# An antibody Fv against the SUMO ligase NSE2

The binder covered a patch of avian NSE2, an E3 SUMO-protein ligase, made of two loops and one face of a helix, where exposed isoleucines lay among polar and charged residues. All structures and outcomes here were model predictions, not experimental measurements.

Target sequence: MEIVLFPIIVRPQSDSNDNDNIEQIDEDIAVTQSQMNFICPITQEEMKKPVRNKVCGHSYEEDAILKIIQTRKQQKKKVRCPKIGCSHDDVKGSDLVPDEALKRAIDSQNKQSWSTL

Starting Fv: VH: EVQLQESGPSLVKPSQTLSLTCSVTGDSIGNNRHSWIRKFPGNKLEYMGYITQNGDTYYHPSLKSRISITRDTSKNQHYLQLSSVTTEDTATYYCANVFQKYWGEGTLVTVSA VL: DIVLTQSPATLSVTPGDSVSLSCRASQSVVFLLHWYQQKSHESPRLLIKYINELISGIPSRFSGSGSGTDFTLSINSVETEDFGMYFCQQTLDQPATFGGGTKLEIK

Predicted structure:
Amino acid sequence: MEIVLFPIIVRPQSDSNDNDNIEQIDEDIAVTQSQMNFICPITQEEMKKPVRNKVCGHSYEEDAILKIIQTRKQQKKKVRCPKIGCSHDDVKGSDLVPDEALKRAIDSQNKQSWSTL
Amino acid sequence: EVQLQESGPSLVKPSQTLSLTCSVTGDSIGNNRHSWIRKFPGNKLEYMGYITQNGDTYYHPSLKSRISITRDTSKNQHYLQLSSVTTEDTATYYCANVFQKYWGEGTLVTVSA
Amino acid sequence: DIVLTQSPATLSVTPGDSVSLSCRASQSVVFLLHWYQQKSHESPRLLIKYINELISGIPSRFSGSGSGTDFTLSINSVETEDFGMYFCQQTLDQPATFGGGTKLEIK
């Protein structure tokens, strides 16, 4: 896992499965880039159980967004996506799915950090 | 451990631009949201704005026409510029990673003719 | 903007007293309400996030409670190191806003 600093754009062909680029999915790499994507816009901490909103594509810590949805539902108010710049204003629990790719990326980064300890 | 330190002039004349630097050690500024907050005489705190891990910015609406927050990740610094200052901008200015509990020591900026 | 009103503005107590500081929001902040302490000549310090989650390293005599629009910071048996300013902050709606503060001072 040493090649972390590259960028997605460095792999010009996709001869195997995406995956080693799959992540190219983009798995991508730069450690800094990965860390920038792992922070919950609500809690401002690394997500442990990320969920993705199928409507706008943004991800959140599950417990945080569900708590907001529950409280706003009791107040009969919609929930605006907490990601800055997002215009989606009707976040619903039914639109949230586990973000397994993000979870795997977070777990992979944490293994790297642990092994340097 | 993370440390933040503000630097810049302590005296600025009205109508000039206030420019401050926040130097961060112990973590990369690309890892967290970084904010500028000021404290007026009388202990009133104002959240001025922030820059995200991705370089996106948010500014308090009352400051939006005069404020700029930028960064240089290679120097691990972020910057505040506030243009067209008046004496009402006299305050102690803090940089902070508010959700991460780290604040700089603060720097008093006096705007005076 | 969500306005946070803190009361009282000043609270004079003797070490050993237990106190409660109030923060009232102009509209619900859900759970996104945090408390800071600022002692003389120091920068603010985060004490409690999300109403009642005590930050690591903060003494257990501090606690938070409340919901929606009414929130309380409690200090059980005030110590001399606790004197200073206390601010609440909401981060639900932008711009994030702070309360006007409560000064806790020695009687």

HC and LC denote the binder's heavy and light chains, numbered sequentially rather than by an antibody scheme.

## HC Q100W

HC Gln100, in CDR-H3, had no steady target contact. The predicted change in binding was a decrease, and the edit was dropped. The model could not place the variant confidently; tryptophan may have been too bulky here.

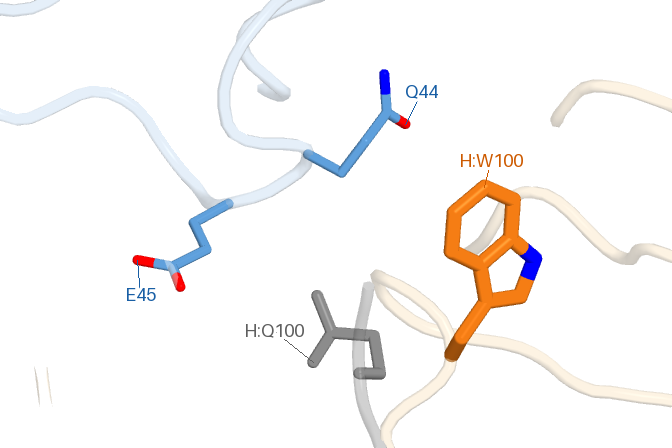
HC Q100W on the earlier pose near target Gln44 and Glu45, with the old side chain gray, the new orange and the target blue. Here and below, any dashes link polar atoms that lie close in one sampled model; the description keeps to bonds found in a majority of the models.

## HC N54F

HC Asn54, in CDR-H2, grazed target Met36, Asn37 and Lys83. Swapping in phenylalanine left an about equally good predicted binder, and it was not kept. The ring packed against target Ser34, Met36 and Asn37, but the pose shifted. Losing the contacts of HC Gln53 with target Ile39 and LC Asp93 with target Arg72 may have cancelled any gain.

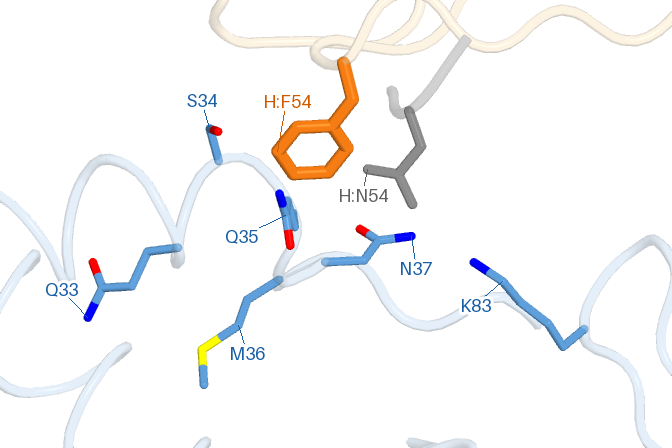
HC N54F with target Ser34, Met36 and Asn37.

## HC F99I

HC Phe99, in CDR-H3, rested against target Gln44. Under F99I, predicted binding was better, making this the best design so far. In a shifted pose, isoleucine touched both Thr43 and Gln44 of the target, suggesting that a compact, branched side chain fitted this loop better than a ring.

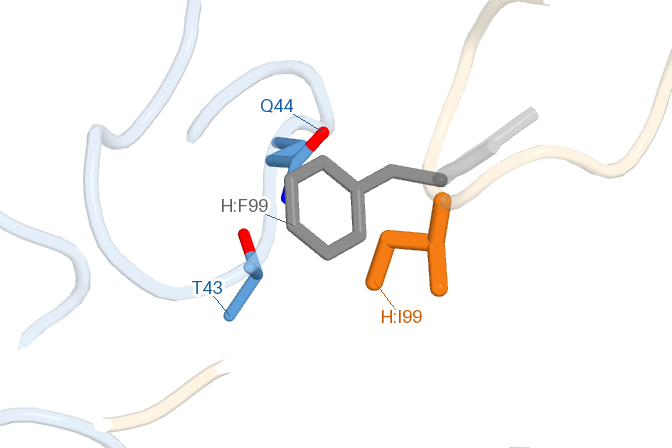
HC F99I with target Thr43 and Gln44.

## HC R33F, LC S28N and LC F31G

HC Arg33 lay against target Gln44, LC Ser28 brushed target Thr71, Arg72 and Gln75, and LC Phe31 covered target Ala64 and Lys67. By the model's reckoning, the variant was a far weaker binder, and it was discarded. No reliable pose emerged. Removing the LC ring from the helix was a plausible cause, but the edits were not separated.

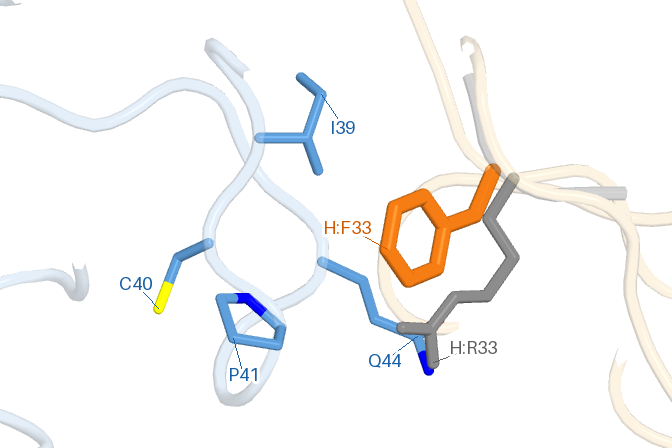
HC R33F with target Ile39, Pro41 and Gln44.

## HC I29V and HC T52D

Neither HC Ile29 (CDR-H1) nor HC Thr52 (CDR-H2) steadily touched the target. Where both were replaced, predicted affinity climbed, and both edits were carried forward. The pose moved, HC Asp52 formed a salt bridge with target Lys83, and HC Arg33 gained a hydrogen bond to target Gln44. Charge pairing was the likelier explanation, since HC Val29 remained out of contact, though neither edit was tried alone.

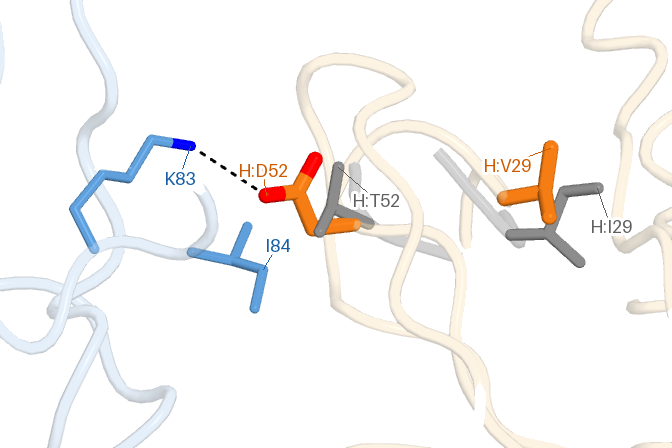
HC T52D and I29V with target Lys83 and Ile84.

## LC F31I

LC Phe31, in CDR-L1, lay on Ala64 and Lys67 of the target helix. The computed change in binding was a large decrease, so phenylalanine stayed. The complex could not be modelled with confidence. As with the earlier glycine variant, this suggested that the helix needed a broad, flat ring, which isoleucine could not supply.

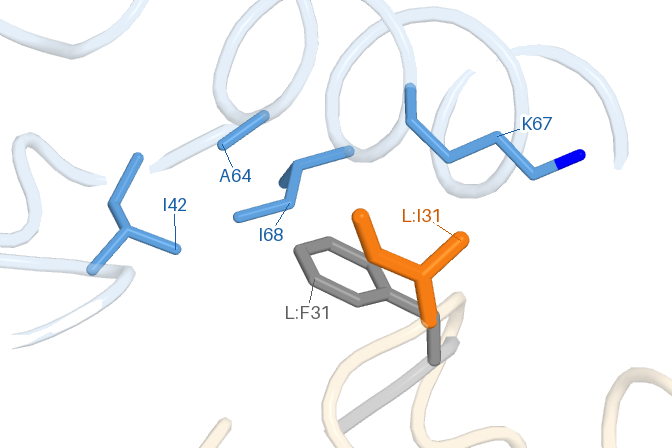
LC F31I with target Ala64, Lys67 and Ile68.

## HC D56A, HC V98T and LC K49R

HC Asp56 formed a salt bridge with target Lys83, HC Val98 grazed target Gln44, and framework residue LC Lys49 paired with target Glu45. Swapping in all three left a weaker predicted binder, which was set aside. LC Arg49 kept its salt bridge and HC Thr98 packed against target Gln44, but HC Ala56 only skimmed target Ile3 and Ile84. The lost charge pair was the likeliest cost, though it was not isolated.

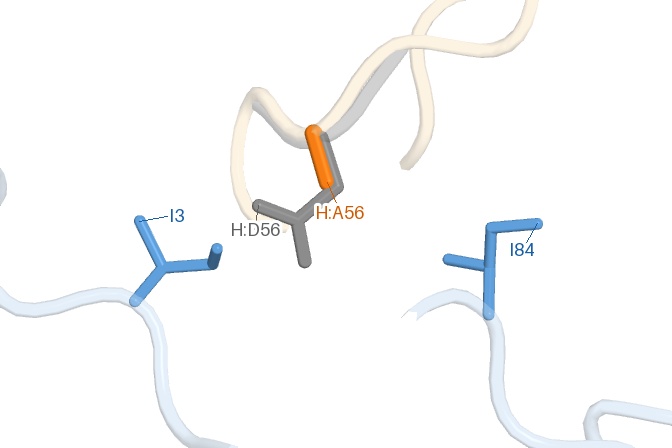
HC D56A with target Ile3 and Ile84, the old binder laid onto the new pose.

## HC Q53P

HC Gln53, in CDR-H2, hydrogen-bonded to target Asn37 and leaned on target Ile39. Under Q53P, predicted binding was far better, giving a new best design so far. Proline kept the Ile39 contact. As the pose shifted, HC Asp52 engaged target Asn37 and Ile39, and HC Asn54 settled against Asn37. Proline may have stiffened the loop in a favorable shape, outweighing lost contacts with target Thr43, Gln44 and Lys67.

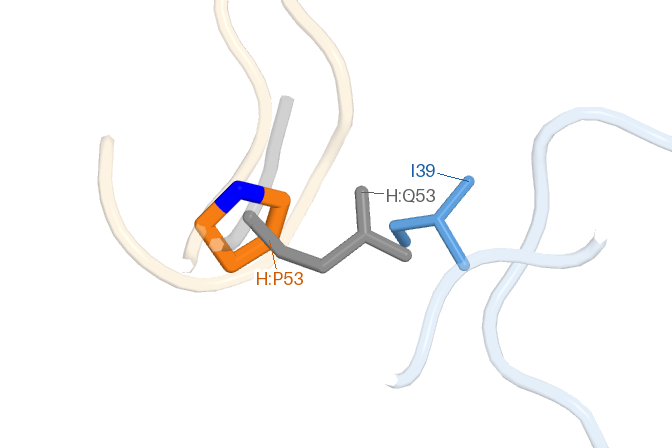
HC Q53P with target Ile39, the old binder laid onto the new pose.

## HC N54D

HC Asn54 now touched target Gln35, Met36 and Asn37, hydrogen-bonding to the Gln35 backbone. By the model's reckoning, the variant bound about as well as the best design so far, which stood. In a shifted pose, aspartate bonded to target Asn37 and Lys83 but left Gln35 and Met36, apparently an even trade.

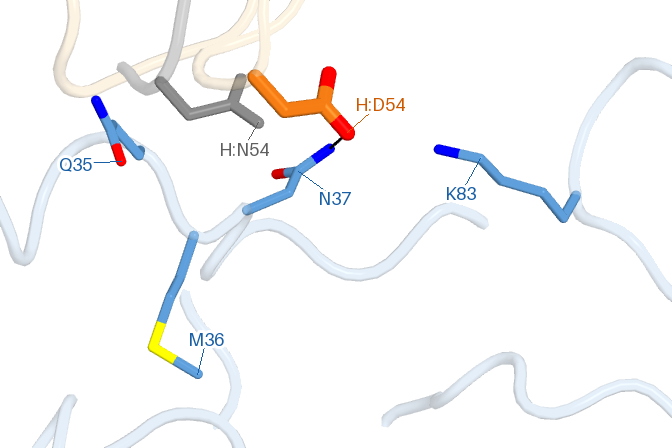
HC N54D with target Gln35, Met36, Asn37 and Lys83.

## LC L32F

LC Leu32, in CDR-L1, sat against target Ile42. Where it became phenylalanine, predicted affinity fell sharply, so leucine was retained. The ring also reached target Ile68, but the pose moved, separating LC Val30 from Ile68 and LC Phe31 from target Ala64. The extra bulk probably pushed these neighbors off the helix.

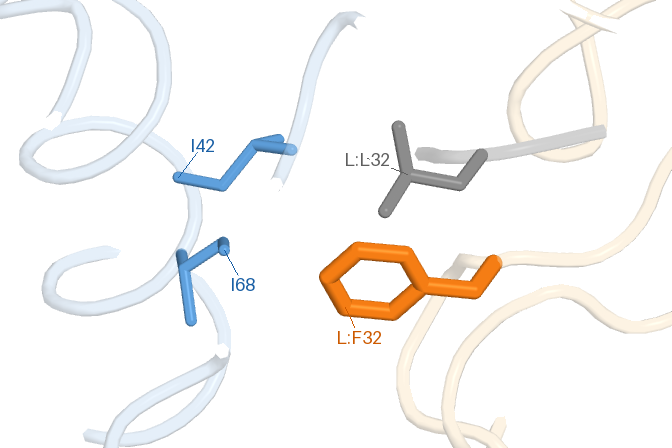
LC L32F with target Ile42 and Ile68.

## LC Y50R

LC Tyr50, in CDR-L2, made only faint contact with target Thr43. The predicted change in binding was negligible, and tyrosine stayed. Arginine formed a salt bridge with target Glu45, while HC Asp52 lost contact with target Ile39. A second partner for Glu45, alongside LC Lys49, may have added little.

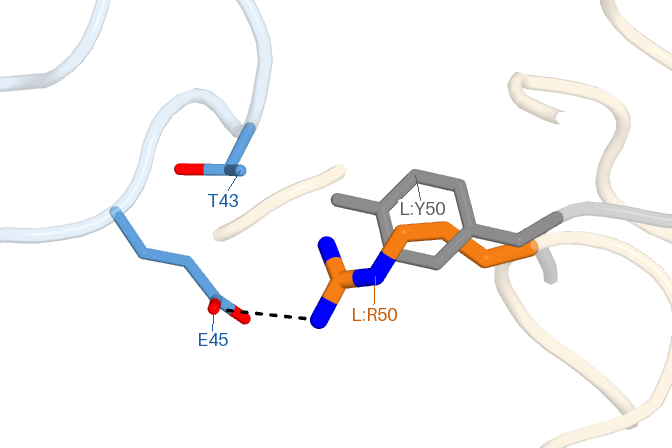
LC Y50R with target Thr43 and Glu45.

## HC P53E, HC T57L and LC V30R

HC Pro53 touched target Ile39, HC Thr57 had no steady contact, and LC Val30 nestled against target Ile68 and Thr71. Swapping in the three edits left a far weaker predicted binder, and none was kept. The pose was uncertain. Losing the proline could have hurt, as could placing arginine near target Lys67 and Arg72.

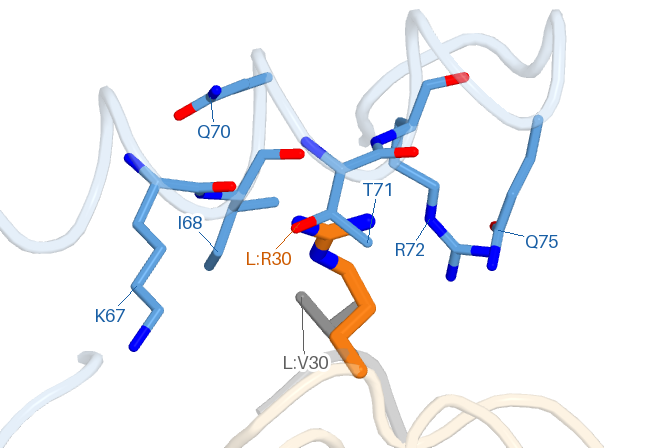
LC V30R on the earlier pose near target Lys67, Ile68, Thr71 and Arg72.

## LC V30F

LC Val30, in CDR-L1, contacted target Ile68 and Thr71. Under V30F, predicted binding was worse, so valine remained. Phenylalanine touched the same residues, so the contacts did not explain the loss; the site may simply have suited a small side chain.

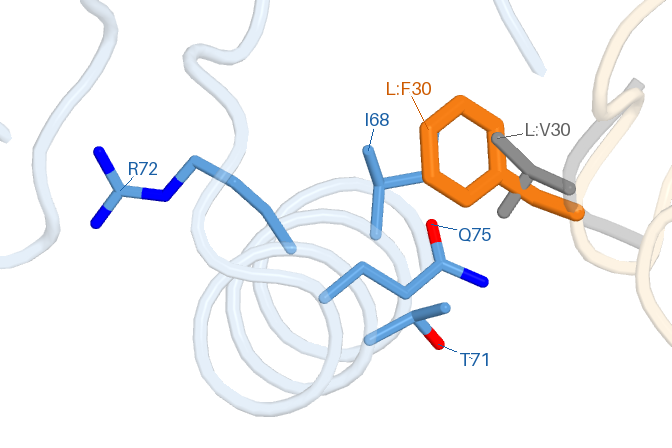
LC V30F with target Ile68 and Thr71.

## HC R33Y, HC V98G and LC A96Y

HC Arg33, in CDR-H1, rested on target Gln44, while HC Val98 and LC Ala96, in the CDR3 loops, had no steady contacts. By the model's reckoning, the variant was a stronger binder, and all three edits were kept. HC Tyr33 spread across target Ile39, Pro41 and Gln44, whereas the other two only grazed this loop. The pose shifted, with HC Asp52 regaining target Lys83 and HC Tyr50 meeting target Ile84. Broader nonpolar packing probably helped, but tyrosine was not tested alone, and phenylalanine at HC 33 had appeared in a much weaker combination.

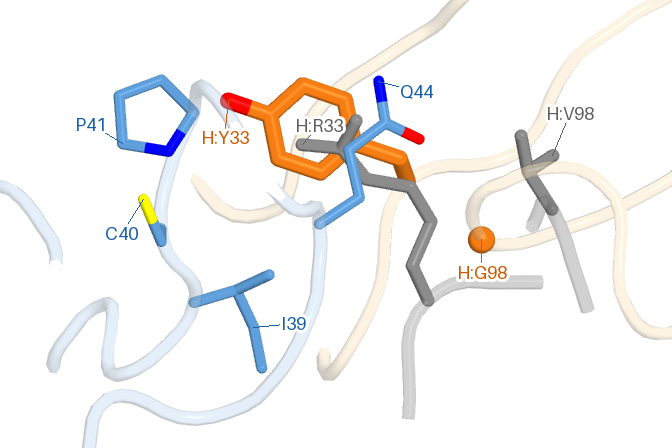
HC R33Y and V98G with target Ile39, Pro41 and Gln44.

## HC N54D

HC Asn54 by now touched only target Asn37. Where aspartate replaced it, predicted affinity was roughly preserved, and the edit was not adopted. It bonded to target Asn37 and Lys83, and LC Tyr96 gained a hydrogen bond to target Gln44. With HC Asp52 and Asp56 already at Lys83, another acid was probably redundant.

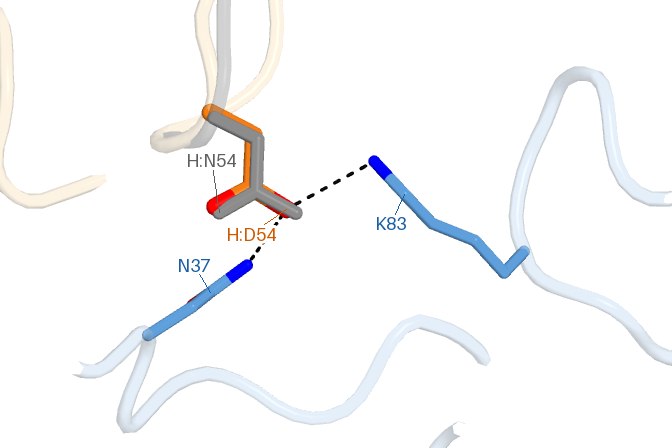
HC N54D with target Asn37 and Lys83.

## HC N54D and LC I55V

HC Asn54 again started against target Asn37, and LC Ile55, in CDR-L2, had no steady contact. The computed binding was essentially unchanged, and neither edit was kept. Aspartate repeated its contacts and LC Tyr50 gained a hydrogen bond to target Glu45. LC Val55 stayed clear of the target, consistent with its adding little.

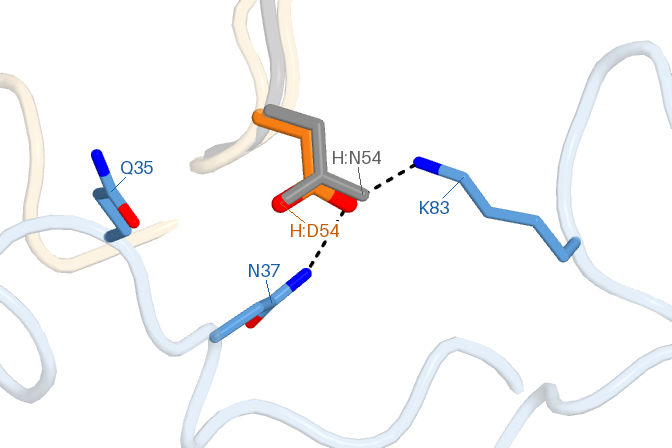
HC N54D with target Gln35, Asn37 and Lys83.

## What the predictions favored

The overall best design carried HC I29V, R33Y, T52D, Q53P, V98G and F99I with LC A96Y. It was predicted to bind far better than the start, with a confidently modelled interface.

Final Fv: VH: EVQLQESGPSLVKPSQTLSLTCSVTGDSVGNNYHSWIRKFPGNKLEYMGYIDPNGDTYYHPSLKSRISITRDTSKNQHYLQLSSVTTEDTATYYCANGIQKYWGEGTLVTVSA VL: DIVLTQSPATLSVTPGDSVSLSCRASQSVVFLLHWYQQKSHESPRLLIKYINELISGIPSRFSGSGSGTDFTLSINSVETEDFGMYFCQQTLDQPYTFGGGTKLEIK

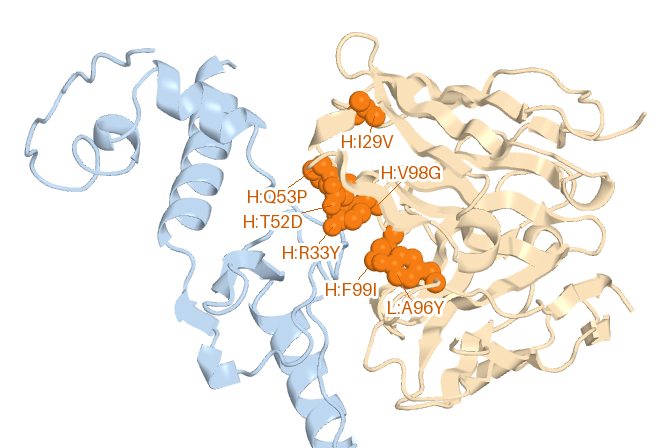
The final complex, with the target pale blue, the binder pale orange and changed side chains as orange spheres.

Along the target loop from Asn37 to Gln44, the predictions favored proline at HC 53, isoleucine at HC 99 and, as part of a combination, tyrosine at HC 33. At the helix and nearby Ile42, they favored the original sizes: small Val30, aromatic Phe31 and aliphatic Leu32 on the LC.

The favored design matched target Lys83 with acids at HC 52 and 56, Glu45 with LC Lys49, and Arg72 with LC Asp93, while HC Tyr50 and Tyr58 covered target Ile84. Extra salt bridges from HC 54 or LC 50 brought no predicted gain. The changes to avoid were added bulk at LC 30, LC 32 or HC 100, loss of the LC 31 ring and, less certainly, loss of the HC 56 acid.